# Editing a minibinder against a TrmB N-terminal domain-containing protein

The target is Transcription regulator TrmB N-terminal domain-containing protein.

Target sequence: MENFVERRFVSREKRRKEKFIPMKVLYTYLFIDDYYTQMLQSTKIMVKRDYIGDIEKALTEEKKTAELLNVILGFLNFKPVEIKIYNLLLTSSLTIKQIQNLLNLSERTIRKYIQRLDQKGFIIKRVEAGKRLKYVYTAVPIQEAWKKVKGKIREILDEITRVLEIKSAQFY

Starting binder: QQLVVLSQQEQDTLILKGFYFLIVAIKILAKNSGDAEEEDEDDDDDDDDDDDDDEEGELSEEARAMIIKFAMFFLPILYALLQ

Backbone model:
């Protein structure tokens, strides 16, 4: 009667705790928005942008993978223009001039964000052969970007864990 | 133990919302610990983005404890889902 119903988390729970309760995961899924709202209300923090709504949109159809990445890049302090440039370069190899024309921004602004993306490892610069030397830029493939993002997420989770261990020890 | 089935979409939702929760939580905790966010401020005068965030007052002890409690609750779930 219970075909493929339920093997999803069985082995993972044994890794960490002996009793990772399935009801705990269900309640987390059902009430995560309430936990988030409670956190904001209790801390009196005003969020200029509600990323929960962005997550809901990204989970609808279409380019779910790219939309999810864009939301997470925002969480990781990528500027909206950076994200826009990255997505533009996912589908095309472009020069600075072409990016300027598509986004209607100054060359200085485009070069600043190109440099930021390059330092973060999200774009590739190539020299294109022709009558003059010119650089074209391409985004790293989305799977490579996800790998970098997952690494950053893990760094953040490790830091959160370290902070929580220190804070718990001070409290008790 | 009772088994719960979450669709792939439900799992993805939980991952994203849980991670967003944790990011917001760590930013709150870092700002209130006097953590220097001396990320070099760019002179991006031509952008319509501003890096200013609304700084709230000091975090109460109860709010801090609640954030830590929620974060500790979500962490193992996210580690497991990210494997």

All structures and binding effects here are computed predictions, plausible but unmeasured.

## Q2→Y and L22→W

Q: Binder Q2 rests against target M23, and binder L22 grazes target L157 and I160. What happens with aromatic rings at both positions?

A: Predicted affinity falls sharply, and the variant cannot be placed reliably on the target. Tryptophan may be too bulky for its spot, though either edit could be responsible. The start remains the working design.

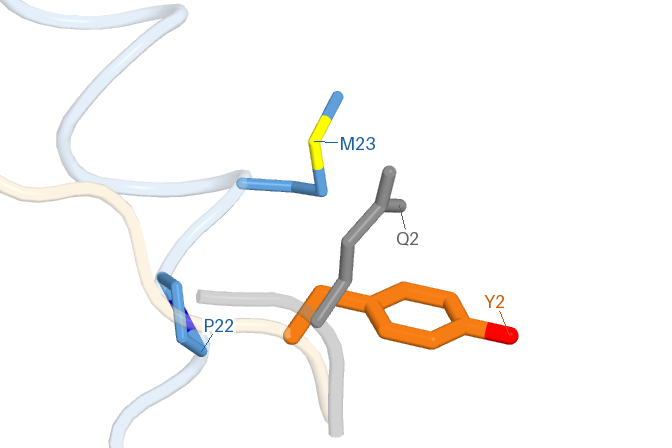
Q2→Y near target P22 and M23, overlaid on the earlier pose, with the old side chain gray, the new one orange and target residues blue. Throughout, dashed lines are the polar contacts of just the one model drawn; the text counts only contacts that most of the models share.

## D12→E

Q: Binder D12 only brushes target L59. Does a longer side chain with the same charge matter?

A: The variant is inferior by the score, with an uncertain pose, and is dropped. That faint contact does not explain the loss.

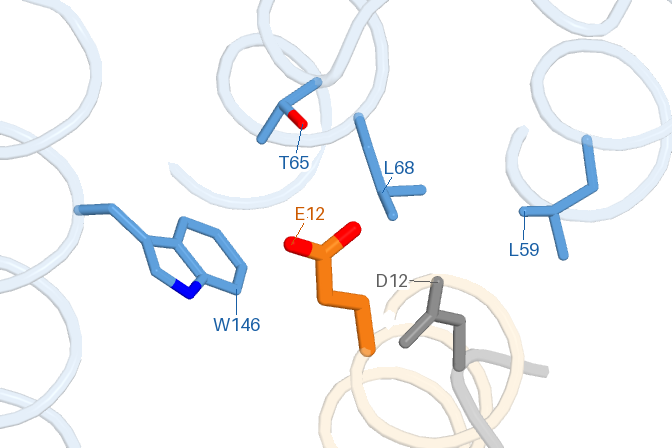
D12→E with target L59, T65, L68 and W146.

## A25→V

Q: A25, in the binder's first helix, sits at the edge of target M39. How does valine fare there?

A: It brings a large predicted loss and no dependable pose, so alanine stays. Valine's branched side chain may crowd this spot, and it also suits helices less well.

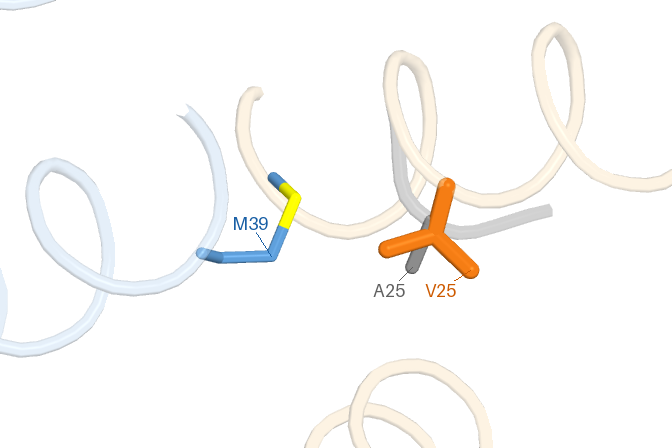
A25→V beside target M39.

## I77→V

Q: I77, in the binder's third helix, contacts target T28. What does trimming one carbon do?

A: Predicted affinity is essentially unchanged, and the edit is not kept. Valine meets target K24, V25 and T28. Elsewhere, binder Q9 gains target L59, while binder V4, F19 and L75 lose target M23, F75 and L157, respectively. A similar hydrophobic side chain seems adequate here.

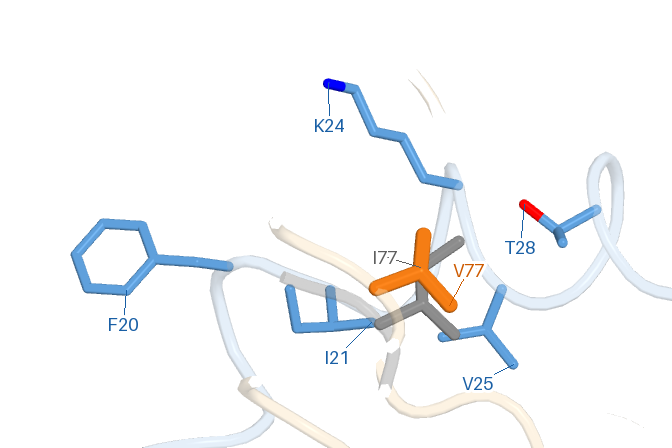
I77→V with target F20, I21, K24, V25 and T28.

## F19→V, D46→S and R64→W

Q: Binder F19 nestles among target F75, L76 and I153. Binder D46 has no lasting contact, and binder R64 lies near the like-charged target K167. What comes of replacing all three?

A: The variant is predicted to bind more weakly, lacks a trustworthy pose and is set aside. Shrinking F19 could leave a hydrophobic pocket underfilled, although that edit is not tested alone.

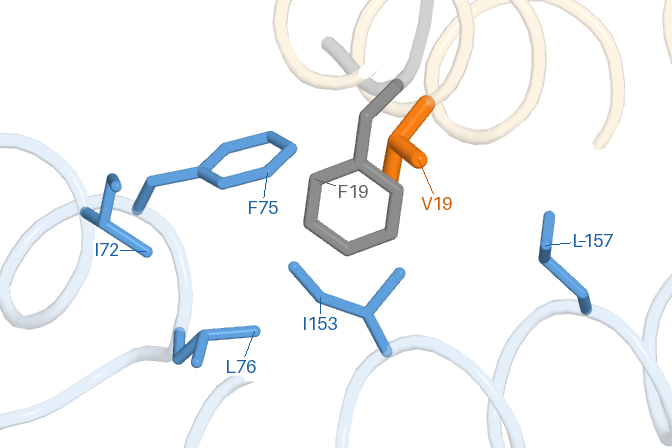
F19→V with target I72, F75, L76, I153 and L157.

## Y20→G

Q: Binder Y20 hydrogen-bonds to target Y36 and lies against it and target Y51, I52 and F75. What if the whole side chain goes?

A: Predicted affinity rises, and this becomes the working design. Glycine only grazes target Y51 and F75, while binder I28 gains target T43. Perhaps the ring crowded the site and its removal lets the helix settle. A well-connected side chain is not necessarily a helpful one.

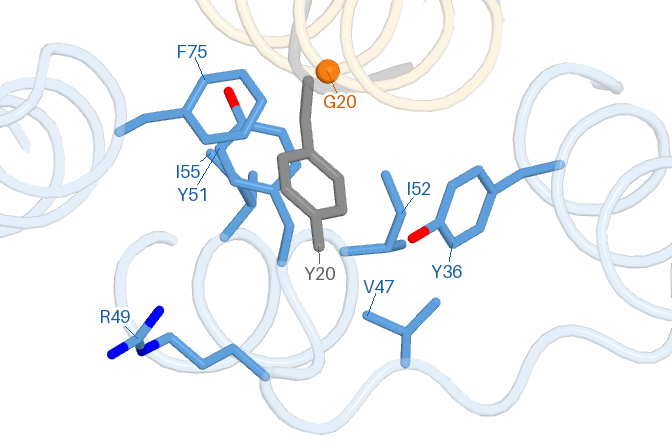
Y20→G with target Y36, V47, R49, Y51, I52, I55 and F75.

## L14→F, D51→E and I77→P

Q: In the working design, binder L14 contacts target T28 and Y29, binder D51 skims target K48, and binder I77 meets target V25 and T28. How does this trio fare?

A: It is expected to reduce affinity and is discarded, with its pose unresolved. Proline may disrupt the third helix in a way valine would not, and a rigid ring may fit poorly at 14. The effects cannot be separated.

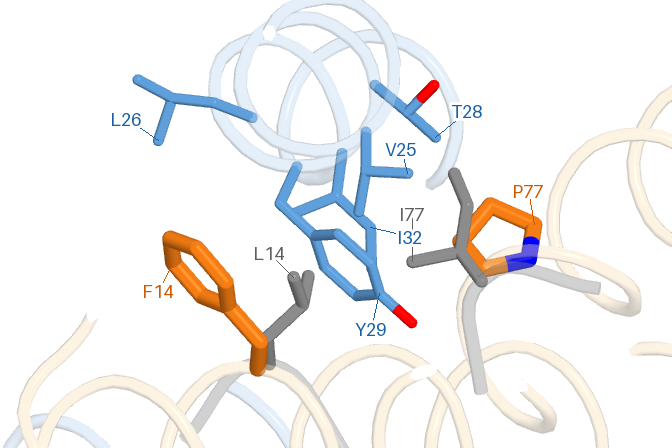
L14→F and I77→P with target V25, L26, T28, Y29 and I32.

## F21→M and R64→D

Q: Binder F21 sits against target Y35, Y36 and M39, and binder R64 now touches target F171. What do methionine and a reversed charge do?

A: The result is a predicted loss with no settled pose, so neither is kept. Methionine may replace the aromatic packing poorly. However, both variants that replace R64 have lost ground, so that position may matter too.

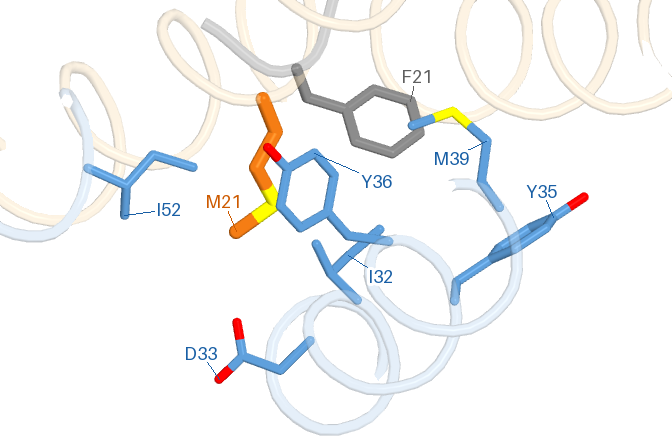
F21→M with target I32, D33, Y35, Y36, M39 and I52.

## L3→F, I67→T and M72→L

Q: Binder L3, on a short strand, contacts target F20. In the third helix, binder I67 meets target M39 and binder M72 meets target L164. What follows from changing them together?

A: The variant is far inferior by the score and has no credible placement, so the working design stands. Threonine brings a hydroxyl to a hydrophobic contact, one possible cost among three edits.

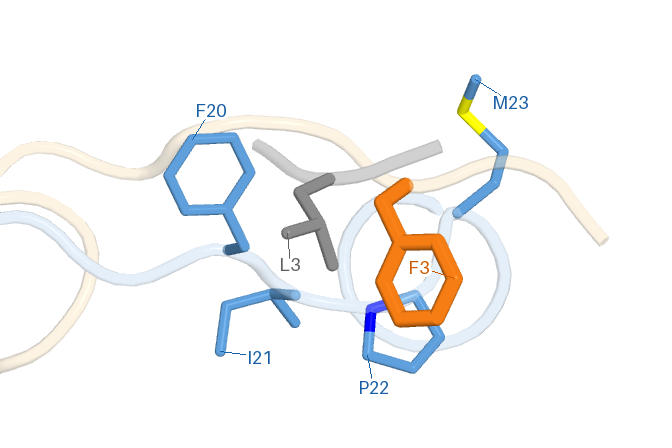
L3→F with target F20, I21, P22 and M23.

## V5→D and Q11→F

Q: Binder V5 lies along target E18 and F20. Binder Q11 hydrogen-bonds to the backbone of target K17 and leans on target K19. How do aspartate and phenylalanine compare?

A: Predicted affinity falls steeply, the pose is uncertain, and both are dropped. Aspartate is a poor strand former and may be repelled by target E18. Phenylalanine's side chain cannot make glutamine's hydrogen bond. Either could contribute.

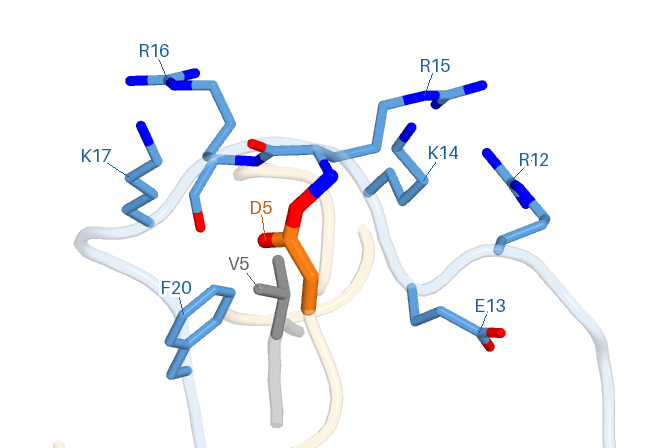
V5→D with target R12, E13, K14, R15, R16, K17 and F20.

## Q9→M, D50→R and L75→K

Q: Binder Q9 and D50 lightly touch target L59 and K48, respectively, while binder L75 fits against target T161 and L164. What is the effect of these three edits?

A: Binding is predicted to be much weaker, with no reliable pose, and the variant is passed over. Lysine at 75 would put charge on a largely hydrophobic surface, a plausible but unisolated cause.

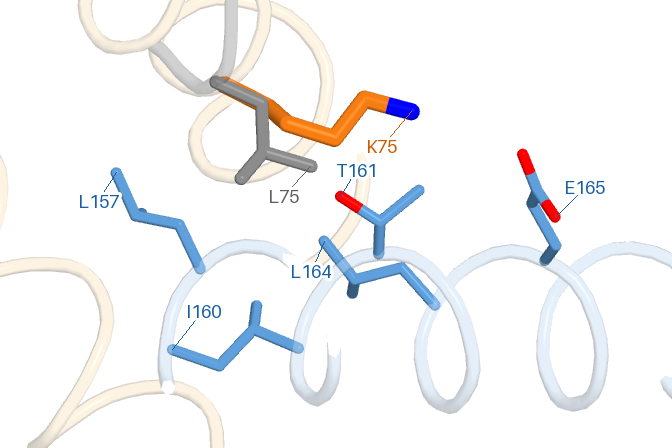
L75→K with target L157, I160, T161, L164 and E165.

## D49→W and L78→F

Q: Binder D49 forms a salt bridge with target R49, and binder L78 rests on target L157. What happens when both become aromatic?

A: A large predicted loss rules the pair out, and the binder's placement is unclear. Tryptophan cannot keep the salt bridge, and phenylalanine may be too large at 78.

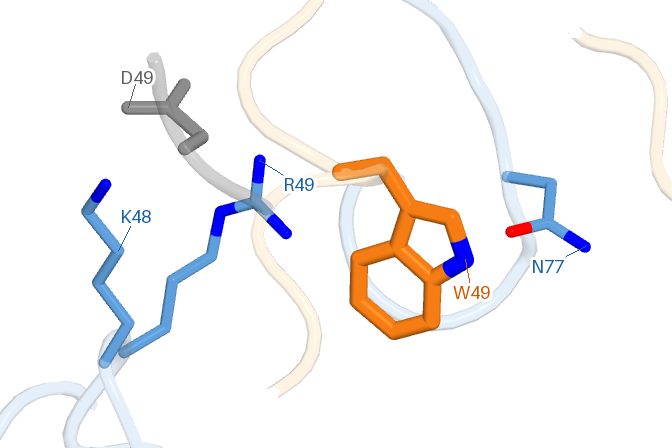
D49→W overlaid on the earlier pose, with target K48, R49 and N77.

## S33→D and F70→Q

Q: Binder S33 hydrogen-bonds to target K167, and binder F70 lies against target Y35 and Q38. What does making both more polar do?

A: The pair is expected to enhance affinity and joins Y20→G in the working design. Binder D33 forms a salt bridge with target K167, binder Q70 hydrogen-bonds to target Q38, and binder K31 gains target I45. Each new side chain appears to complement its polar neighbor, so neither can take sole credit.

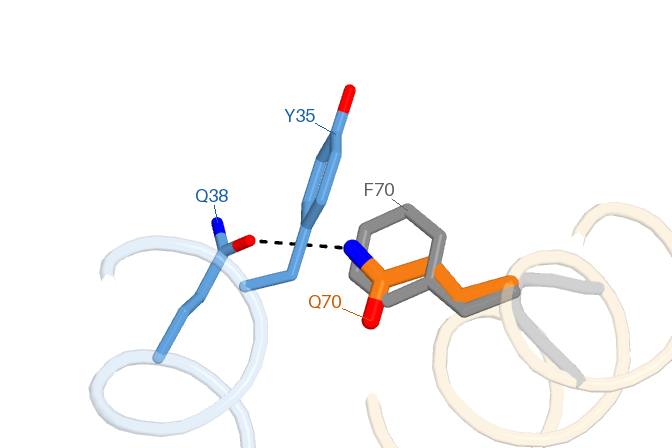
F70→Q with target Y35 and Q38.

## V5→L, M72→F and L75→N

Q: Binder V5 now contacts target F20, binder M72 meets target L164, and binder L75 meets target T161 and L164. How do two larger hydrophobic residues and an amide fare?

A: Predicted affinity drops heavily, and the edits are not adopted. Binder L5 spans target E18, K19 and F20, and binder F72 reaches target L164, E165 and S168. Binder N75 hydrogen-bonds to target T161 but gives up L164. Elsewhere, binder L14, I23 and K31 lose target T28, F75 and I45, respectively.

Like the lysine variant, this suggests that 75 prefers a hydrophobic residue, though positions 5 and 72 have also changed in earlier losing variants.

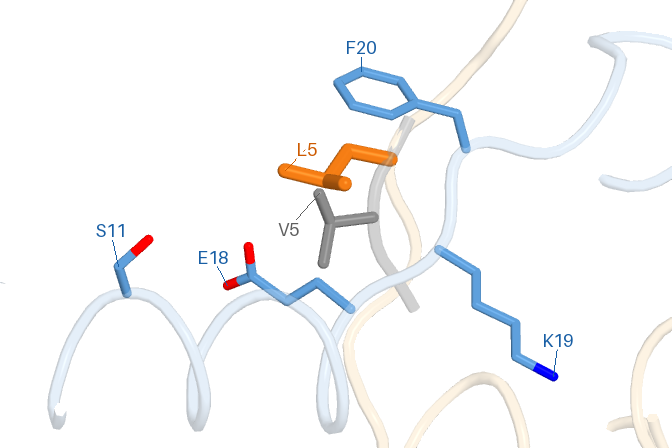
V5→L with target S11, E18, K19 and F20.

## D33→N and E56→Q

Q: Binder D33 pairs with target K167, and binder E56 just reaches target K44. What if both acids become neutral amides?

A: The variant is markedly inferior by the score, so the acids stay. Binder N33 only skims target K167, and binder Q56 has no stable contact. Binder L29 also loses K167, binder D35 loses its salt bridge to it, and binder K31 loses target I45. Negative charge probably helps hold this region, although the two edits share the result.

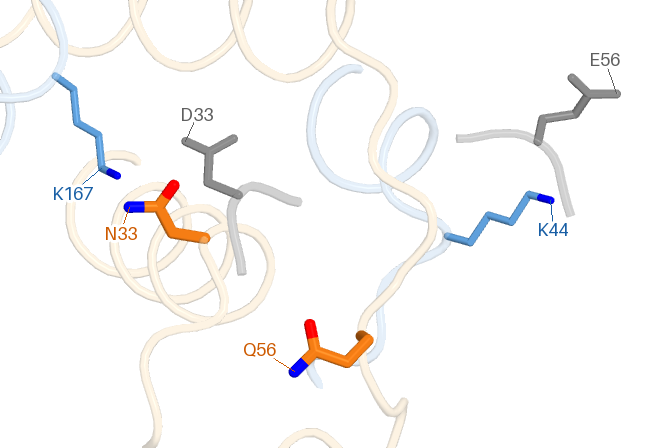
D33→N and E56→Q with target K44 and K167.

## L3→H and F74→N

Q: Binder L3 contacts target F20, while binder F74 sits among target T28, I32 and Y35. What do histidine and asparagine bring?

A: They are expected to reduce affinity greatly and are left behind. Binder H3 touches target F20, I21 and P22, but binder N74 meets only target Y29. Despite gains elsewhere, binder E10, L14 and K17 lose target Y29, T28 and I32, respectively. Removing the ring may loosen packing along this target helix, though L3 was also replaced in an earlier large loss.

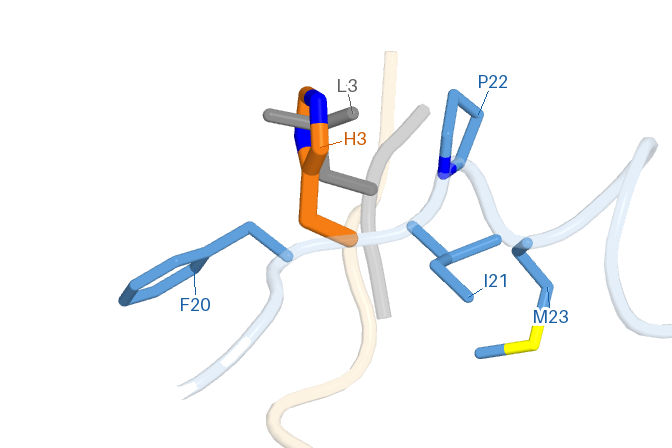
L3→H with target F20, I21, P22 and M23.

## Q2→P

Q: Binder Q2 lies against target M23, and their backbones share a hydrogen bond. How does proline fare here?

A: Predicted affinity holds about level, and glutamine stays. Proline preserves both interactions, while binder L3 gains target P22 and binder I23 loses target F75. The backbone may matter more here than glutamine's amide, although the earlier tyrosine variant leaves tolerance for bulk in doubt.

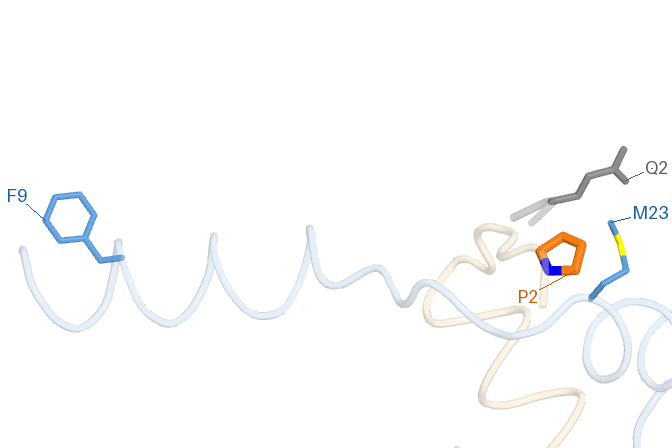
Q2→P with target F9 and M23.

## T13→V, L14→M and A63→Q

Q: Binder T13 contacts target Y29 and L59, binder L14 contacts target T28 and Y29, and binder A63 grazes target S42. What does this combination do?

A: The variant is predicted to bind much more tightly and becomes the working design. Binder V13 keeps target L59, and binder Q63 still only brushes target S42. Binder M14 meets target I21 and Y29, with its backbone hydrogen-bonded to Y29.

Elsewhere, binder Q1, Q9 and A25 gain target P22, K64 and M39, respectively. Binder E10 loses target Y29, binder I77 loses target T28, and binder Q70 loses its hydrogen bond to target Q38.

Valine plausibly suits L59 better than polar threonine, and flexible methionine may fit where the earlier phenylalanine might not. No variant isolates either effect.

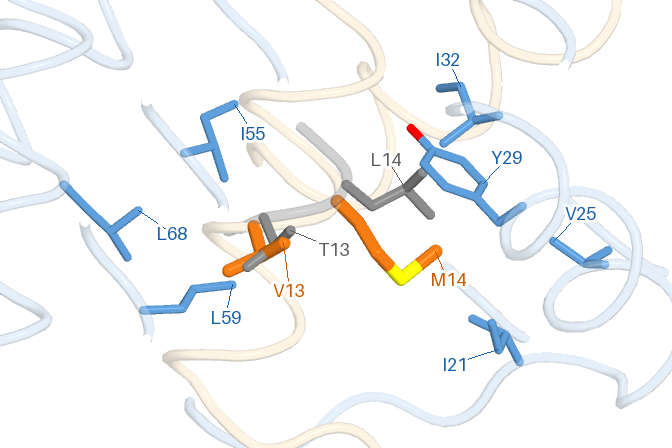
L14→M and T13→V with target I21, V25, Y29, I32, I55, L59 and L68.

## The resulting design

The best design overall carries T13→V, L14→M, Y20→G, S33→D, A63→Q and F70→Q. It is far superior to the start by the score, and its interface is modelled with confidence.

Final binder: QQLVVLSQQEQDVMILKGFGFLIVAIKILAKNDGDAEEEDEDDDDDDDDDDDDDEEGELSEEQRAMIIKQAMFFLPILYALLQ

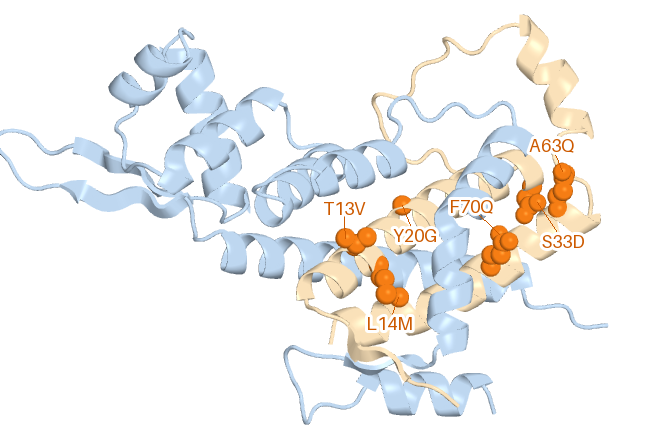
The final complex, with the target pale blue, the binder pale orange and side chains that differ from the start as orange spheres.

## What this target wants

The predictions favor hydrophobic packing from the binder's first and third helices. Binder F19 sits among target I72, F75, L76, I153 and I156, binder F21 against target Y35, Y36 and M39, and binder F74 against target Y29, I32 and Y35. Keeping these aromatic is favored, as is leucine at binder 75 and 78 beside target L157. Valine at binder 13 and methionine at 14 belong to the best combination.

Small residues are favored at binder 20 and 25, where single edits prefer glycine to tyrosine and alanine to valine. Another single edit prefers aspartate to glutamate at binder 12, which pairs with target K150 in the final model.

Polar contacts complete the modelled interface. Binder D33 and D35 pair with target K167, and binder K17 with target D33 and E56. The backbones of binder Q2, V4 and L6 hydrogen-bond to target M23, I21 and K19. Binder 70 accepts glutamine.

The predictions argue against polar replacements at binder 74 and 75, neutralizing binder D33 and E56 together, and proline in the third helix. These cautions come from combined edits, so they are less certain than the lessons at 12, 20 and 25.